A histidine near the end of a helix anchors the binding site on the target, 4a-hydroxytetrahydrobiopterin dehydratase from Saccharomycetales. An 84-residue minibinder covers that helix and its surroundings with four strands and a helix of its own. Every binding outcome here comes from a prediction of the interface, and the structures too are computed rather than measured.

Target sequence: MYNKITKQAAQRLSQADIKTHLTKLPGWTLKDGSITKDFELKDFEKTWSFLNRVAMRSHLWGHHPTILTTYNKVCITLTTHDIGGVSDIDVKLAKRINGYEHD

Starting binder, the initial lead: DENLKKFVYVVKVHRNKEAGTNFYFGIERFRDKNGEIKYLIKLVDISIETGNILAEIIILVLDTFKKAKKRLKKFAKQNRKILQ

Co-folded model of the target and the binder:
């Protein structure tokens, strides 16, 4: 149970709310109850730095994306399984992850 | 923890009691397709309640244990400072 300690339960977002958030989240698209984005980092070192920061934030928030990696290519998919859809936590993490892309 | 036994070396980096997660670095030894022994440095996040692996990410592959251990300790020290 990854959400049991949070101060607030994950709030499921309507499709309209998701679309509004996505206008402010470059590269993220809605697919089958999840939001997903593909990243291509400059090189091996940048890719490790990016993944490390994603993993640390996921640990701190107790919320873990699906991460697929091939060398410098990363696909990140976010959803909240307990509610079967995209939640405010998914959007919050997607925003943070976008910040790591340009660090 | 049973899920950590596959690692030849493990360093605990941070425990988040509020989120219910333990964050580790681990080294996994494996034989590649050419028969050569390699060492994977992995980020591993574990559920405190269940012991299940919540995330397991390969971050570096090195050809000796000594190199992998040295690099892992540096990463662990850096991450502990960030997570404080």
């Amino acid at each position: 149970m990854y959400n049991k300690i949070t101060k607030q339960a994950a709030q499921r977002l309507s499709q309209a709310d998701i679309k509004t958030h996505l206008t402010k989240l470059p590269g993220w698209t809605l697919k089958d109850g999840s939001i997903t984005k593909d990243f291509e980092l400059k090189d091996f070192e940048k890719t490790w730095s990016f993944l490390n920061r994603v993993a640390m934030r996921s640990h701190l928030w107790g919320h873990h994306p699906t991460i697929l990696t091939t060398y410098n290519k990363v696909c990140i998919t976010l959803t909240t399984h307990d509610i079967g859809g995209v939640s405010d936590i998914d959007v919050k993490l997607a925003k943070r992850i976008n910040g790591y892309e340009h660090d | 923890d049973e899920n950590l036994k596959k690692f030849v070396y493990v360093v605990k980096v941070h425990r988040n009691k509020e989120a219910g997660t333990n964050f580790y670095f681990g080294i996994e030894r494996f034989r590649d397709k050419n028969g050569e022994i390699k060492y994977l440095i992995k980020l591993v996040d574990i559920s405190i309640e269940t012991g299940n692996i919540l995330a397991e990410i390969i971050i570096l592959v090195l050809d000796t244990f000594k190199k992998a251990k040295k690099r892992l300790k540096k990463f662990a020290k850096q991450n502990r400072k960030i997570l404080q």

The histidine, target H59, hydrogen-bonds to binder H14, T21 and D45. Below, residues belong to the binder unless marked as the target's.

## Design 1: A19R

A19, in a loop, lies at the fringe of target I5 and H59 through G62. Against the current lead, the predicted advantage goes to the lead by a wide margin. The variant has no reliable placement, perhaps because arginine is too bulky for this space.

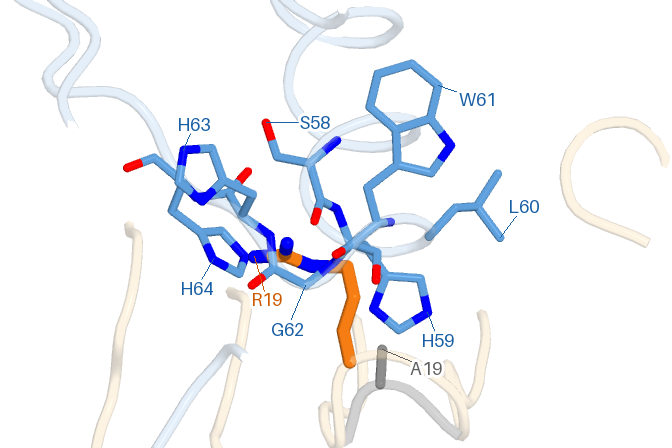
A19R overlaid on the earlier pose near target H59 to G62, with the old side chain gray, the new one orange and target residues blue. In every panel, a dashed line is a polar contact in that particular model; the discussion ignores those that don't recur across predictions.

## Design 2: L83R

L83, on the helix, rests against target M56 and L60. With this change, binding is expected to stay about level. Arginine keeps only the contact with target M56, suggesting that the other is dispensable.

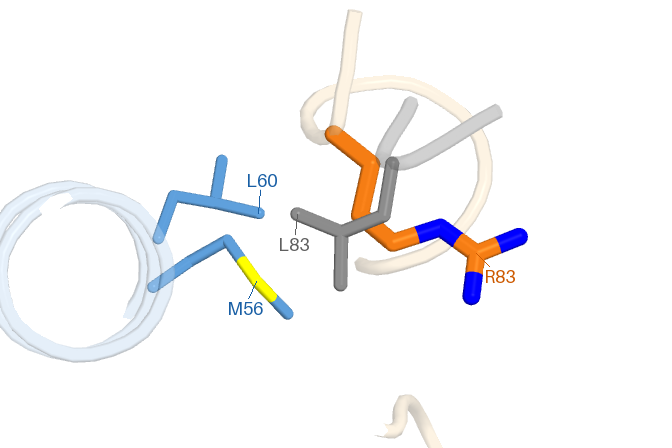
L83R beside target M56 and L60.

## Design 3: I82F

The neighboring I82 also touches target M56. Per the model, the change probably leaves affinity much the same. The ring additionally reaches target R53, while I57 loses target L51, so gains and losses may cancel.

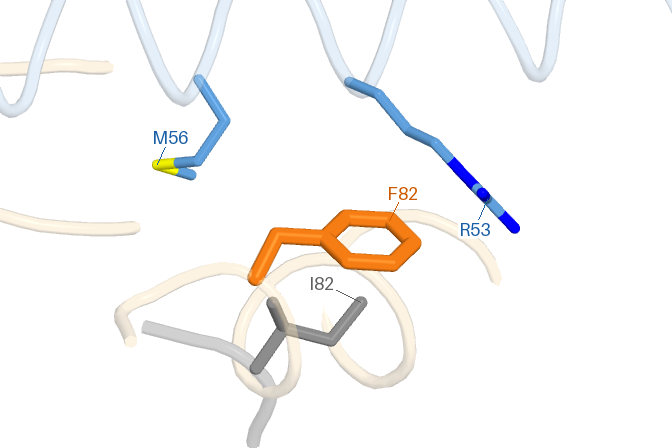
I82F beside target R53 and M56.

## Design 4: D45M+L60F

D45, on strand 3, hydrogen-bonds to target H59 and H64, and binder L60, on strand 4, contacts target F44. In computed binding, the current lead holds a large advantage. No dependable pose emerges. Losing the bonds to the histidines is a plausible cause, though the two changes cannot be separated.

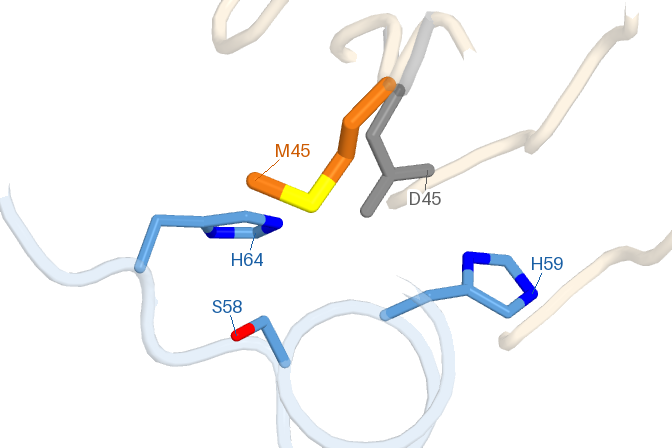
D45M overlaid on the earlier pose near target S58, H59 and H64.

## Design 5: L43A+L54E

L43, on strand 3, lies against target N52 and A55, and L54, on strand 4, against target H64. If both changes are applied, predicted binding falls sharply. The binder cannot be placed with confidence. Both changes remove nonpolar surface, and either could be responsible.

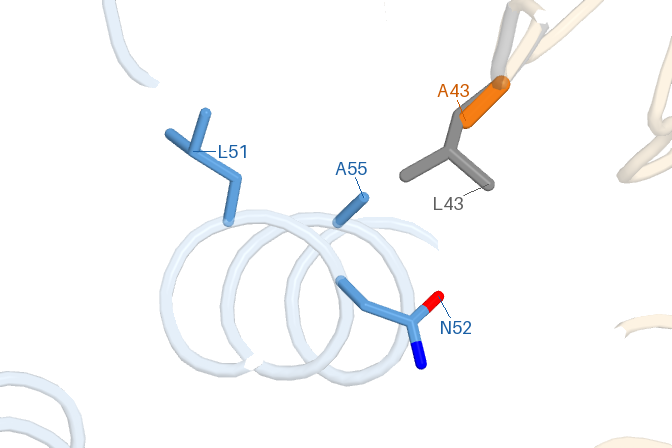
L43A overlaid on the earlier pose near target L51, N52 and A55.

## Design 6: F23L+N79S

F23, on strand 2, covers target A55, M56 and H59. N79, on the helix, hydrogen-bonds to target N52 and touches target M56. The model indicates a large boost in affinity, and this design becomes the current lead.

L23 retains target M56 and H59, and S79 keeps the asparagine's partners. F25 now packs against target W48, Q78 hydrogen-bonds to that tryptophan, and I82 reaches target N52, although I57 loses target L51. Smaller side chains may let the binder settle better onto the target helix, but neither change can be credited alone.

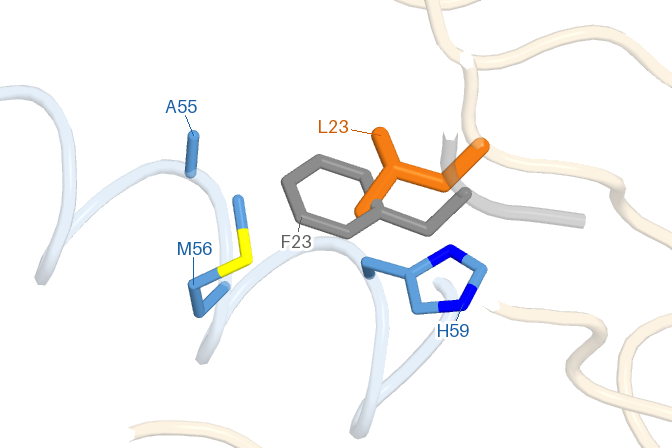
F23L beside target A55, M56 and H59.

## Design 7: I59Y

I59, on strand 4, sits against the rings of target F44 and W48. The predicted comparison favors the current lead. Tyrosine keeps target W48 and hydrogen-bonds to target N52 but gives up target F44, while F25, L54 and I57 also lose contacts. The larger ring seems to disturb the surrounding packing.

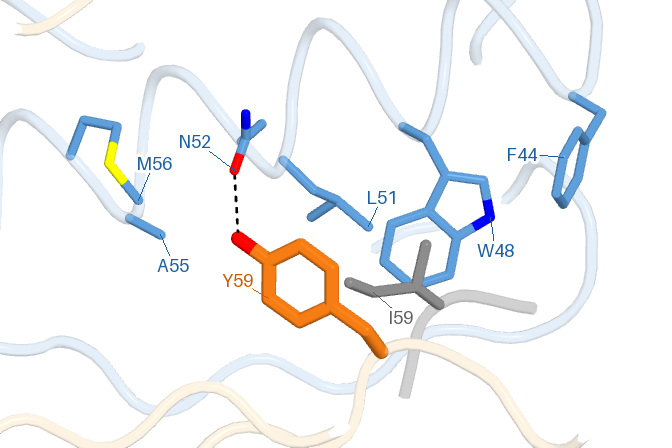
I59Y among target F44, W48 and N52.

## Design 8: Q78E

Q78, on the helix, hydrogen-bonds to target W48. With glutamate in its place, modelled binding stays essentially flat. The bond persists, presumably because either side chain can accept it from the indole NH.

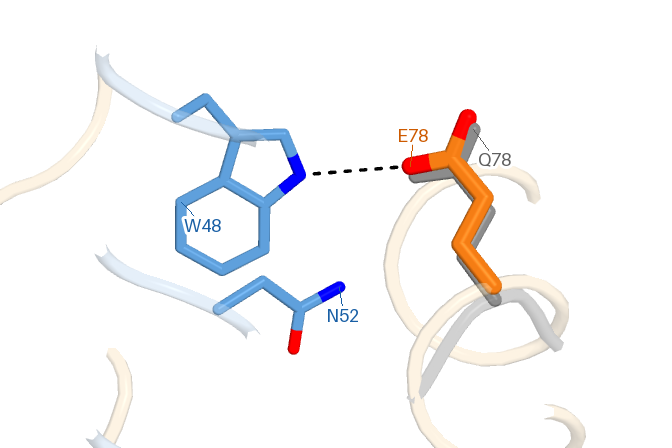
Q78E beside target W48 and N52.

## Design 9: F75L

F75, about a helical turn earlier, leans on target W48. Per the model, the change probably lowers affinity. Leucine still touches the tryptophan, so the contacts alone do not explain the drop. An aromatic ring may simply fit the indole better.

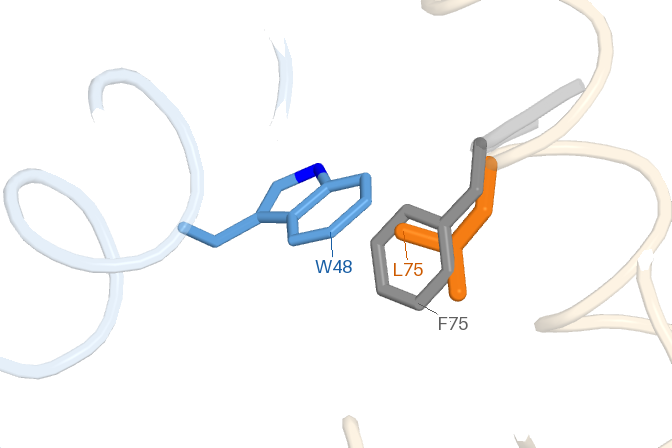
F75L beside target W48.

## Design 10: I58R

I58, on strand 4, only grazes target T69. In predicted binding, the advantage goes to the variant, which becomes the current lead. Arginine is just as peripheral, and the contacts offer no explanation for the gain.

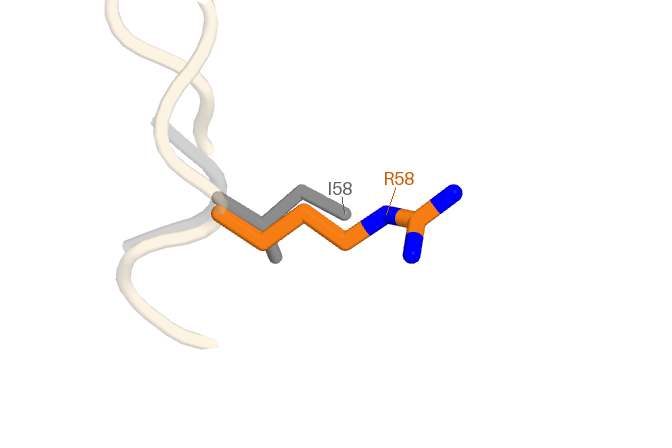
I58R, with no target residue close enough to be drawn.

## Design 11: E18D+F25L

E18, in a loop, brushes target K4 and K7, and F25, on strand 2, contacts target W48. If the pair is applied, binding is expected to hold roughly steady. Neither new residue keeps a consistent contact, while L43 picks up target A55. Neither original side chain appears essential.

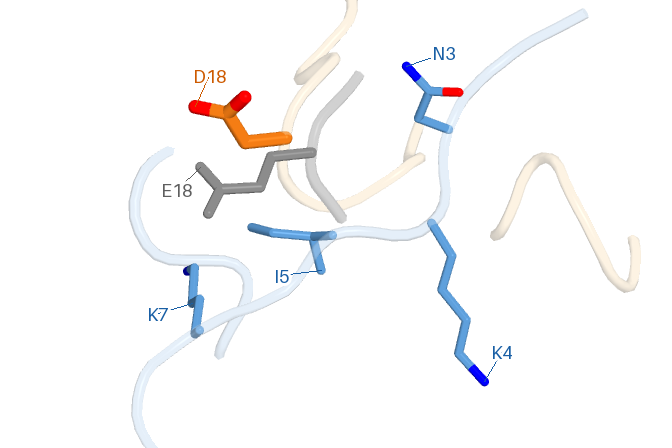
E18D near target K4, I5 and K7.

## Design 12: D45E

D45 bridges target H59 and H64 through hydrogen bonds and packing. The model points to a steep loss of affinity. Glutamate makes no lasting contact, the binder shifts, L54 and binder A55 lose target H64, and I59 loses target F44. Since the charge is unchanged, the histidines probably require the shorter reach of aspartate.

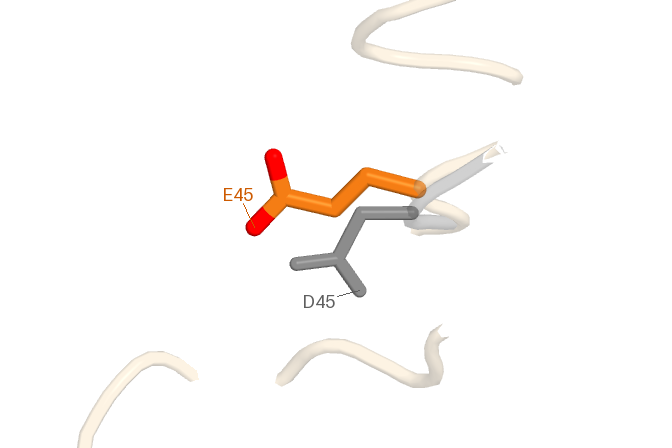
D45E with the old binder overlaid on the new pose and no target residue close enough to be drawn.

## Design 13: A55Q

Binder A55, on strand 4, touches target H64. Against the current lead, the prediction is effectively a tie. Glutamine keeps that contact and hydrogen-bonds to the backbone of target P65, and the R58 backbone bonds to target T69. These bonds may only repay the cost of displacing water.

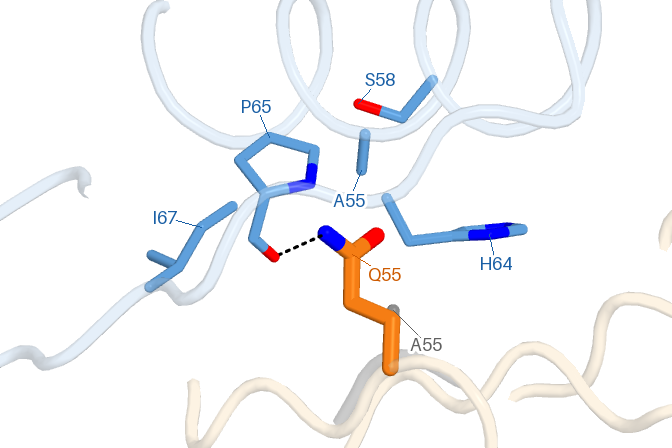
A55Q beside target H64 and P65.

## Design 14: L23F+R71I

L23 contacts target M56 and H59, and R71, on the helix, forms a salt bridge with target E45. With both changes, computed binding drops substantially. F23 regains target A55, whereas I71 loses steady contact with the target. The missing salt bridge, the restored bulk at position 23, or both could account for the result.

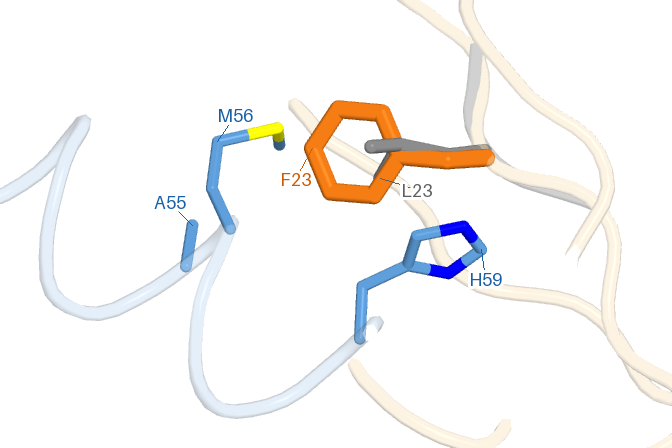
L23F beside target A55, M56 and H59.

## Design 15: L43F+S79T

In the current lead, L43 and S79 both touch target M56, and S79 hydrogen-bonds to target N52. Per the model, the pair probably lowers affinity greatly. F43 spreads across target W48, N52, A55 and M56, and T79 keeps the serine's contacts, but I82 loses target N52. Added bulk at either position may crowd the target helix despite the broader contact.

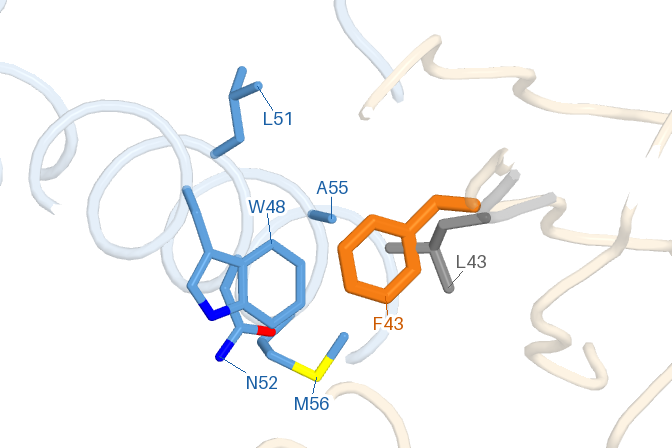
L43F among target W48, N52, A55 and M56.

## Design 16: N16I

N16, on strand 1, hydrogen-bonds to the backbone of target H59 and L60. The predicted advantage lies heavily with the current lead. Isoleucine touches both residues but cannot make those bonds, and I59 loses target F44. The backbone at the end of the target helix likely needs a polar partner.

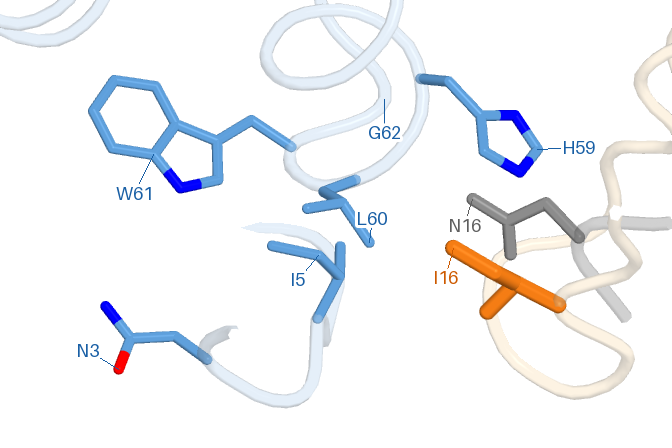
N16I beside target H59 and L60.

## Design 17: A55M

Binder A55 offers only a methyl group to target H64. If methionine replaces it, predicted binding goes up, and the change is kept. M55 reaches target A55, S58 and H64, I57 regains target L51, and the R58 backbone bonds to target T69. That bond also appears with A55Q, so the added nonpolar packing is the likelier source of the gain.

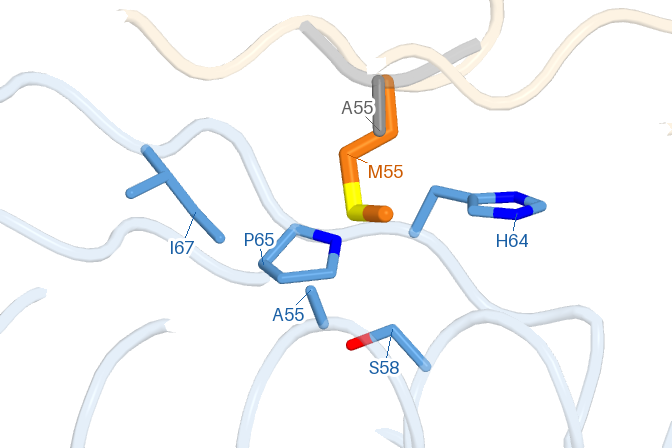
A55M among target A55, S58 and H64.

## The highest-ranked design

The best design carries F23L+A55M+I58R+N79S. It is predicted to bind far better than the starting binder, and its interface is modelled with confidence.

Final sequence: DENLKKFVYVVKVHRNKEAGTNLYFGIERFRDKNGEIKYLIKLVDISIETGNILMEIRILVLDTFKKAKKRLKKFAKQSRKILQ

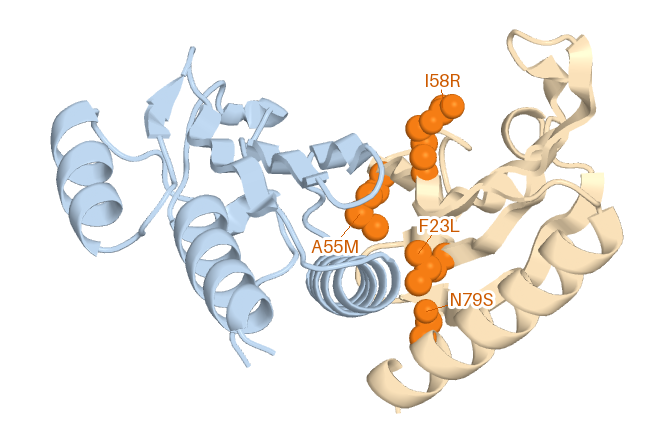
The final complex, with the target pale blue, the binder pale orange and side chains that differ from the start as orange spheres.

## What this target wants from a binder

The predictions favor precise polar contacts around target H59: aspartate at position 45 to bridge target H59 and H64, and asparagine at 16 to meet the target backbone. Lengthening the first or making the second nonpolar is very costly.

Around these contacts, they favor nonpolar side chains of the proper size: methionine at 55 beside target H64, and isoleucine at 59 and phenylalanine at 75 against target F44 and W48. Along the target helix, leucine at 23 with serine at 79 is the preferred combination. Arginine at 58 helps for reasons that remain unclear. L43, L54, binder L60 and the R71 salt bridge seem worth retaining, although the evidence comes only from paired changes.

Positions 18, 25, 78, 82 and 83 tolerate the substitutions tried. The predictions disfavor arginine at 19, tyrosine at 59 and the combined enlargement of 43 and 79. Extra hydrogen bonds or broader contact do not by themselves improve predicted binding, which appears to depend more on how well each side chain fits.